The starting design is a 91-residue minibinder with three helices, modelled against RNA 2',3'-cyclic phosphodiesterase from Bacillaceae.

Target sequence: MTMTHFFIGISLEEAIAKSIYDQTSLLREEKQFKSWVHPLDYHLTLAFLGHPSSEDQLNQVKKDLERNLASYHSFDLQITEFQTFGRPQSPRIFWLGIEESEKLAELRSEVYQICQDAGFKLDERPFAPHITVARKWISEKDFLKQLIPSPEKLSFKVTAVDLFESKLDEVPKYHSIHNVMLR

Starting binder: MMTLEEIKEEFEKRNKAILEKYDVDGFGQPSEEATEDEKQQFLEEYNELMTDIFELIDEVLEVLGISADDFPDGEMSAKDYVEDALKKANQ

Predicted starting complex, target first:
Amino acid sequence: MTMTHFFIGISLEEAIAKSIYDQTSLLREEKQFKSWVHPLDYHLTLAFLGHPSSEDQLNQVKKDLERNLASYHSFDLQITEFQTFGRPQSPRIFWLGIEESEKLAELRSEVYQICQDAGFKLDERPFAPHITVARKWISEKDFLKQLIPSPEKLSFKVTAVDLFESKLDEVPKYHSIHNVMLR
Amino acid sequence: MMTLEEIKEEFEKRNKAILEKYDVDGFGQPSEEATEDEKQQFLEEYNELMTDIFELIDEVLEVLGISADDFPDGEMSAKDYVEDALKKANQ
Repeated sequence: MTMTHFFIGISLEEAIAKSIYDQTSLLREEKQFKSWVHPLDYHLTLAFLGHPSSEDQLNQVKKDLERNLASYHSFDLQITEFQTFGRPQSPRIFWLGIEESEKLAELRSEVYQICQDAGFKLDERPFAPHITVARKWISEKDFLKQLIPSPEKLSFKVTAVDLFESKLDEVPKYHSIHNVMLR
Repeated sequence: MMTLEEIKEEFEKRNKAILEKYDVDGFGQPSEEATEDEKQQFLEEYNELMTDIFELIDEVLEVLGISADDFPDGEMSAKDYVEDALKKANQ
């Protein structure tokens, strides 16, 4: 049995998710990534929590998100281009970038602080906002940059922050267990 | 072949060096004074570190017969990945 994980993130509306999904249709037909993220699972992670030490730890985060994010307003994000992480010829992650946003950085900083204050030992990696679409290149052929779809200009509105639980035996696998609407 | 503990130590050493080099704050952001070139260099060095560490962990897990498919993709830090691997190795 796989242990479940929790994270704080931003989901995408279905129209945007469908547009992203359609952009990858030709590449998906070749089945050269080990897994493709289901469109209903596309998200931007703000903080990865892993396994909480107790339900009280999660409840503290829920309460502080409600209280501290109540004054935050909705804002737009611009999706940039497809990129890779890992070895260029055999990427580990295939993802979409997000244009720099002060509002996103401020929101993430607040979420990060809330989670640290609740006792989570958070990732020390620099915040690199992104939307993962596929994982682990498995083809014997090298990944080539010409395989990258031409990006469409996509913008989406951040209207809520969610606490997600990963249920790895389900599709879609990320389930919101707490939602905080922004103004 | 490095042990998982040795990989964890290697990550911590290189991670600290990179964070200090680029004056990264406690929220994972480079200094506001950083140029775009410095931000790009930081991302490149950090991505190289993460890739190296993930590959080392994957090699150990393969030798141990532990499935790497159970790890959350792309969202897990190298620290988390090593810690989950150690937990699975002790099961």

Every structure and binding outcome here is computed from a model, not measured.

The binder's second helix lies across the target's Phe85, Arg125 and Pro126, and its Glu55 and Asp58 form salt bridges with target Arg87 and Arg92. The following loop covers target His5 and Phe48 and pairs with Lys34 and Arg135. In an earlier loop, binder Phe27 rests on target Tyr112. Each step mutates the incumbent, the best design so far, and is judged against it.

Step 1, F27K/N47D/M50E/E75D, is predicted to be helpful. Binder Glu50 forms a salt bridge with target Arg125, where methionine only packed, and the shorter Asp75 adds hydrogen bonds to target His43 and Thr45. The binder shifts, giving up packing on target Tyr112 and Phe85. Better polar pairing may outweigh those losses, though no single mutation can be credited. This variant becomes the incumbent.

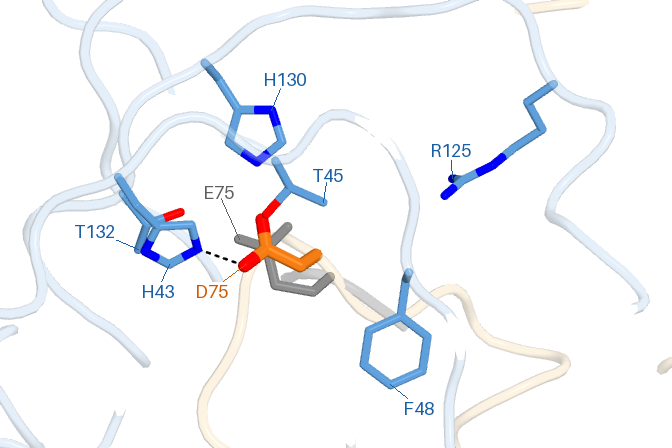
E75D is shown with the old side chain in gray, the new one in orange, and target residues including His43, Thr45 and Phe48 in blue. Here and below, any dashes link polar atoms that lie close in one sampled model; only those that persist from model to model count as bonds in the text.

Step 2 tries D58F/Q91N, and the result is expected to be a far weaker binder. Binder Asp58 pairs with target Arg92 and Lys136, whereas phenylalanine merely leans on the arginine. Binder Gln91 has little contact to lose, so the missing charge is the likelier cause. The incumbent stays.

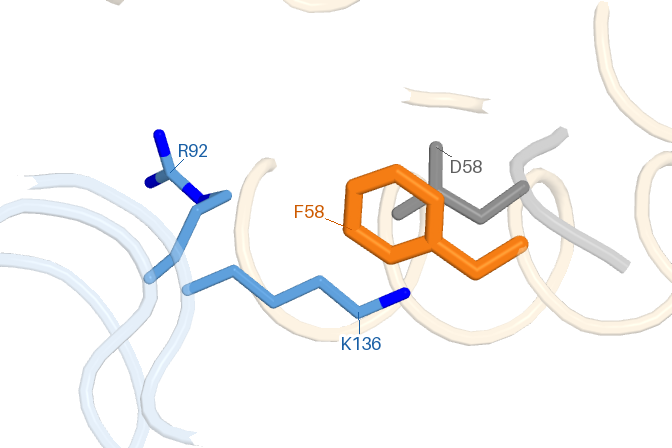
D58F is shown beside target Arg92 and Lys136.

In step 3, D52Y/F54D/D58W/D75H is predicted to be very harmful. The variant cannot be placed reliably on the target, so its contacts are unknown. It removes three acids that engage target Arg87, Arg92, Lys136, His43 and Thr45, presumably more than one new aspartate can replace. It is dropped.

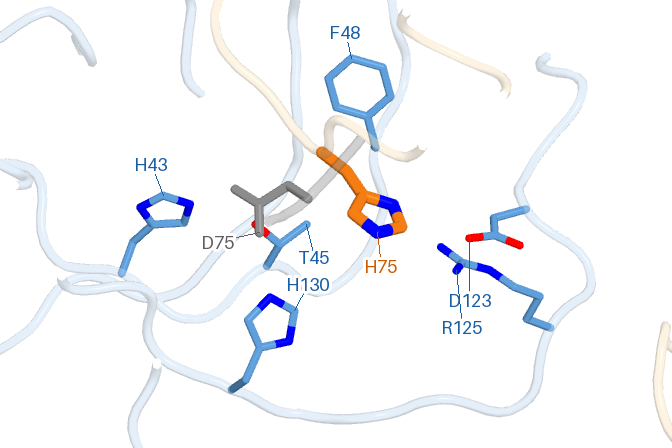
D75H is overlaid on the earlier design's pose, near target His43, Thr45 and Phe48.

Step 4 introduces L43I/F54E/E62K, giving what is expected to be a far stronger binder. Binder position 54 trades packing on target Arg92 for a salt bridge with Lys136, plausibly a better match for this basic patch. Binder Ile43 settles on target Pro126, which leucine only grazed, while position 62 stays out of contact.

The pose also moves. Binder Leu19 reaches target Glu124, and the backbone of binder Gly26 and Lys27 hydrogen-bonds to target Tyr112 and Arg108, although binder Asp58 parts from target Arg92. The gain may be spread over these changes, and all three mutations carry forward.

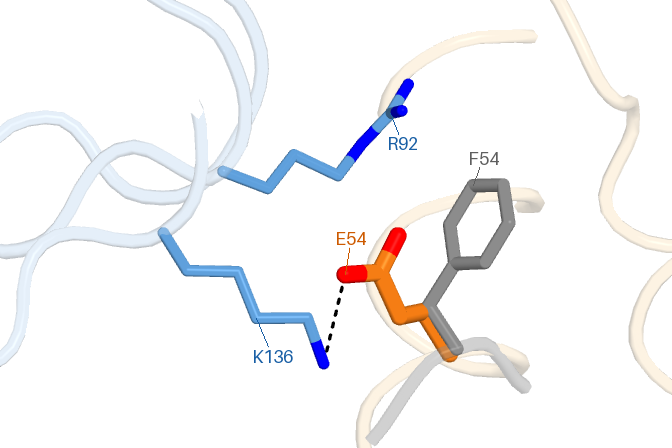
F54E is shown with target Arg92 and Lys136.

Step 5, D75W/S77N, is predicted to be strongly harmful. Binder Asp75 sits against target Thr45, but tryptophan only brushes His5 and Arg135, suggesting that the large ring does not fit the same site. Binder Asn77 gains a hydrogen bond to target Asp123, yet the binder's Lys27 lets go of target Ser109, Tyr112 and Gln113. Neither mutation is kept.

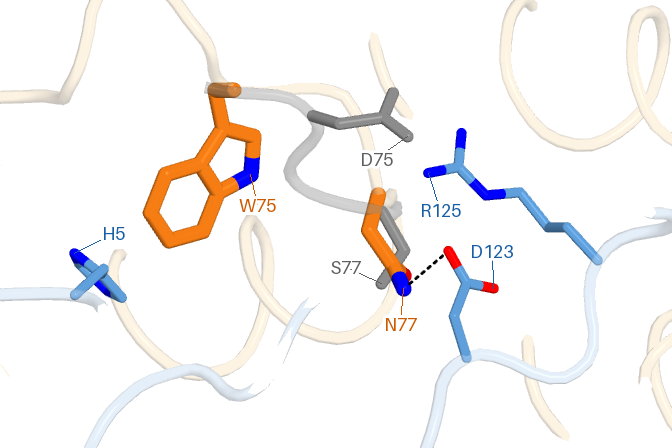
D75W/S77N appears near target His5, Asp123 and Arg125, with the old binder overlaid on the new pose.

With A68D/D69Y/D75I/M76F, step 6 is expected to yield a much weaker binder. The salt bridge to target Lys34 passes from binder position 69 to 68, and Phe76 still reaches target Phe48. Binder Ile75, however, finds no lasting partner, and the shifted pose loses the step 4 contacts with target Arg108, Tyr112 and Glu124. Losing Asp75 is again a suspect, and the incumbent stands.

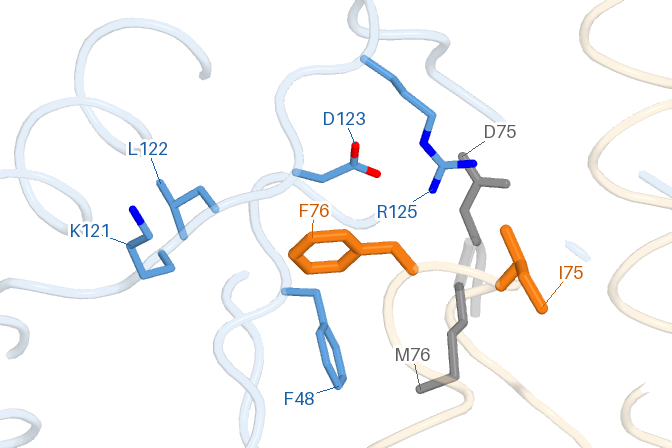
D75I/M76F appears near target Phe48, Leu122 and Asp123, with the old binder overlaid on the new pose.

Step 7 makes D47W/T51D/D70F/D73V, a set predicted to be very harmful. Binder Asp51 gains salt bridges to target Arg87 and Arg92, but Trp47 keeps only the packing on target Phe85, losing aspartate's links to Gly86 and Arg92. Binder Val73 forfeits bridges to target Arg135 and Lys173, and position 70 remains marginal as the pose shifts. One added acid apparently cannot repay the loss of two well-placed ones, and the set is discarded.

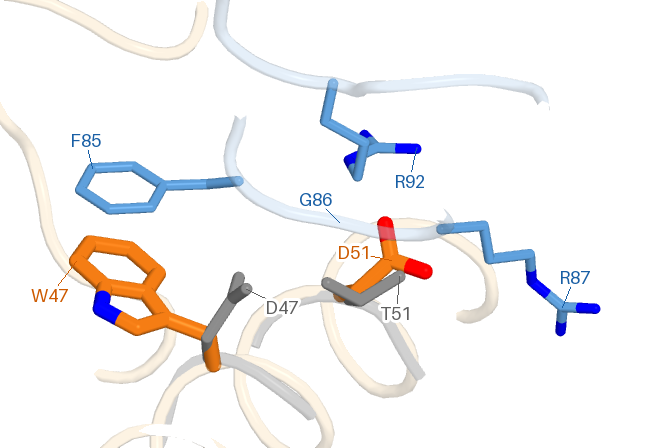
D47W/T51D is shown against target Phe85, Gly86, Arg87 and Arg92.

The step 8 variant, D52S/E54V/D73Q/Y81L, is expected to be a far weaker binder. No dependable pose emerges. Three of the replaced residues form salt bridges in the incumbent, with target Arg87, Lys136, Arg135 and Lys173, so lost charge pairing is a reasonable guess. Nothing carries forward.

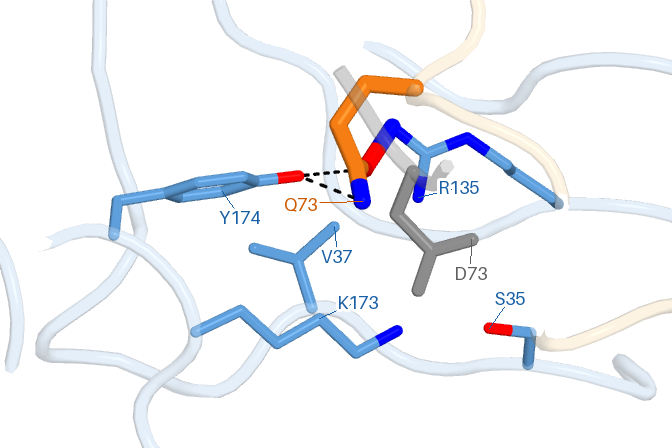
D73Q is shown near target Arg135, Lys173 and Tyr174.

Step 9, Q29N/F42Y, is predicted to be helpful. Binder Tyr42 keeps the ring's contact with target Pro126 and adds a hydrogen bond to the Glu124 backbone. Binder Asn29 only skims target Arg108, but nearby Lys27 gains contacts with target Ser109, while Gly26 loses its bond to target Tyr112. Binder Lys79 also reaches the backbone of target Lys121. Either mutation could be responsible, and both join the incumbent.

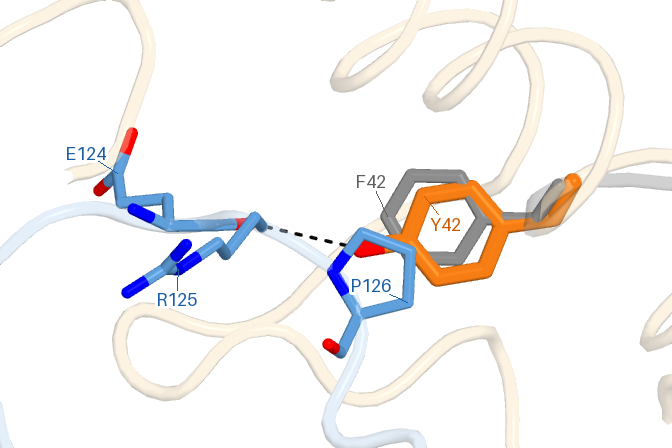
F42Y is shown beside target Glu124, Arg125 and Pro126.

In step 10, Y46E/E50F/D52I/E55L is predicted to be severely harmful. The model settles on no trustworthy arrangement. The mutations strip three acids that pair with target Arg87 and Arg92, along with the ring lying on target Arg125 and Pro126. Hydrophobic replacements probably leave those arginines poorly matched. The incumbent holds.

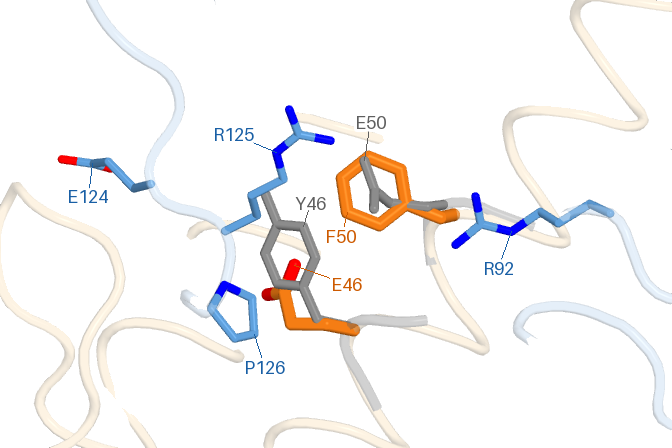
Y46E/E50F is overlaid on the earlier design's pose, near target Arg92, Arg125 and Pro126.

Step 11 tests E54W/D70Y/S77D, and a weaker binder is expected. Binder Glu54, by now paired with target Arg92, gives way to a ring that only packs there, and Tyr70 finds no partner. Binder Asp77 gains a salt bridge to target Arg125 but sits close to the like-charged Asp123, which may cancel the benefit. The variant is set aside.

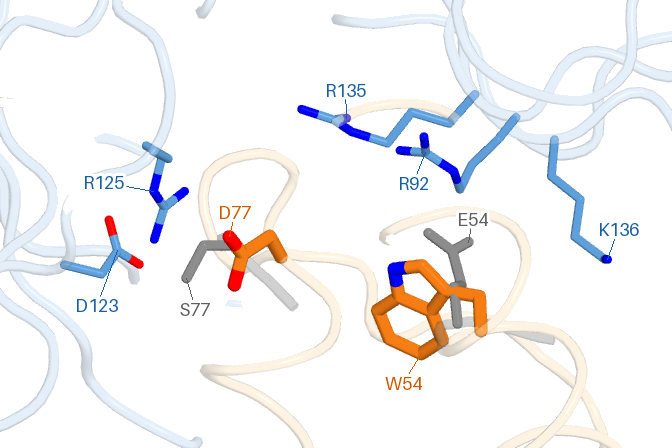
E54W/S77D is shown with target Arg92, Asp123 and Arg125.

Step 12, Y42W/D75E/D80S/D84E, is predicted to be harmful. Binder Trp42 stays on target Pro126 without tyrosine's hydrogen bond, and Ser80 largely loses aspartate's packing on target Phe48. Binder Glu75 preserves the bonds to target His43 and Thr45, while Glu84 switches from target His5 to His51. Farther off, the binder loses bonds to target Ser109 and Gln116. The contacts single out no culprit, and the incumbent remains.

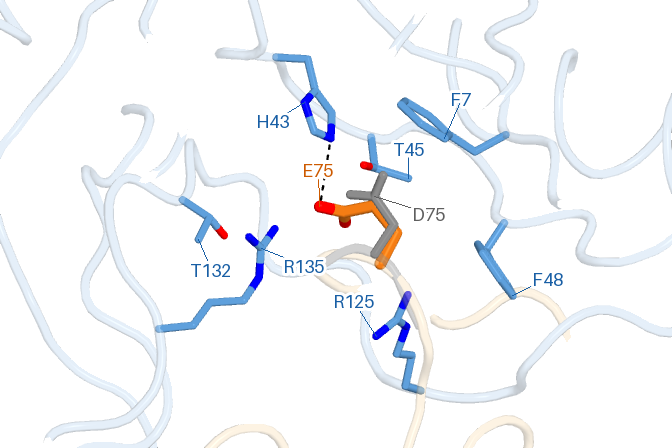
D75E is shown among target His43, Thr45, Phe48 and Arg125.

From Y46W/D47W/M76I/K88V in step 13 comes what is expected to be a weaker binder. Binder Trp46 keeps tyrosine's partners and Val88 picks up target Met1, but Ile76 loses target His5. Binder Trp47 packs against target Phe85 and Ile93 at the cost of polar links to Gly86 and Arg92. As in step 7, bulk seems a poor substitute for Asp47, and the mutations are dropped.

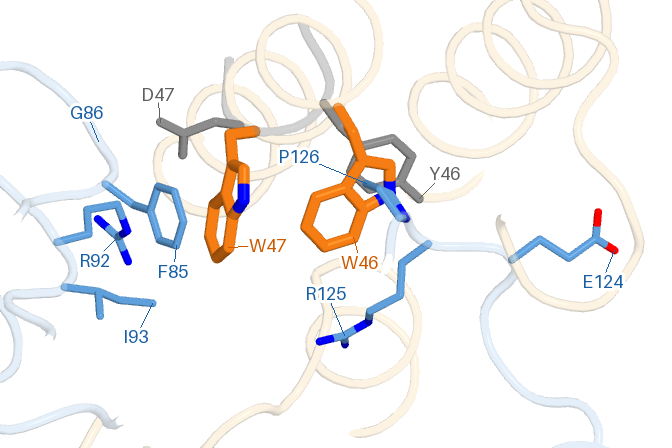
Y46W/D47W is shown near target Phe85, Arg92, Ile93 and Pro126.

Step 14, Y42F/D75E/D84E, is predicted to be harmless, leaving binding about unchanged. Binder Phe42 loses the bond to target Glu124, Glu75 adds a salt bridge with target Arg135, and Glu84 bonds to both His5 and His51 of the target. The incumbent stays, but the comparison is useful. Step 12 shares both glutamates, so its predicted loss probably stems from Trp42, Ser80 or both.

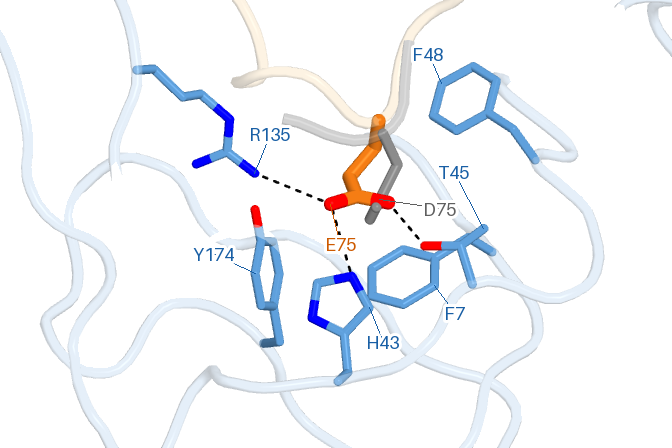
D75E is shown with target Phe7, His43, Thr45 and Arg135.

Step 15 brings E33D/Y42F/S67N/P72R, which is predicted to be helpful. Binder positions 33 and 67 remain out of contact, Arg72 only grazes target Leu168, and Phe42 keeps target Pro126 without the hydrogen bond. Binder Asp73 gains packing on target His5, Phe48 and Leu168, while Glu50 loses its bridge to target Arg92. Replacing proline may let the loop settle differently, but the mutated residues' own contacts do not explain the gain. All four mutations are kept.

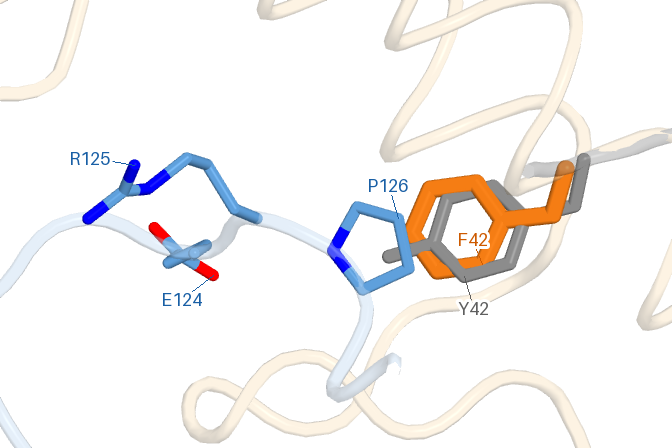
Y42F is shown beside target Glu124, Arg125 and Pro126.

This incumbent is the best design overall and is expected to be a far stronger binder than the start. It carries F27K/Q29N/E33D/L43I/N47D/M50E/F54E/E62K/S67N/P72R/E75D, with position 42 back at phenylalanine.

Final binder: MMTLEEIKEEFEKRNKAILEKYDVDGKGNPSEDATEDEKQQFIEEYDELETDIEELIDEVLKVLGINADDFRDGDMSAKDYVEDALKKANQ

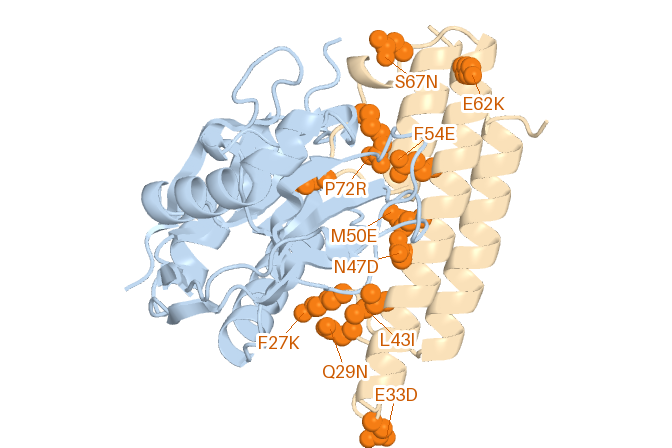
The whole final complex shows the target in pale blue and the binder in pale orange, with side chains that differ from the start as orange spheres.

Against this target, the predictions favor an acidic second helix facing the basic patch. Binder Asp47 pairs with target Arg92, Asp52 and Glu55 with target Arg87, and Asp58 with target Lys136. Binder Glu50 and Glu54 arrive in favorable steps, though their salt bridges come and go. Hydrophobic packing suits binder Phe42, Ile43 and Tyr46 around target Pro126, and a hydroxyl at position 42 appears dispensable.

In the binder's loops, the predictions favor an acid at 75, aspartate or glutamate, to hydrogen-bond with target His43 and Thr45. Around it, binder Asp73 and Met76 cover target His5 and Phe48, and Asp69 pairs with target Lys34. Binder Lys27 offers a long polar side chain and backbone bonds to the target helix from Arg108 to Gln113.

The main thing to avoid is exchanging interface acids for aromatic or aliphatic side chains, especially at binder positions 47, 54, 58, 73 and 75. The mutations come in groups, so individual roles remain inferences, but every variant making such an exchange is predicted to bind more weakly.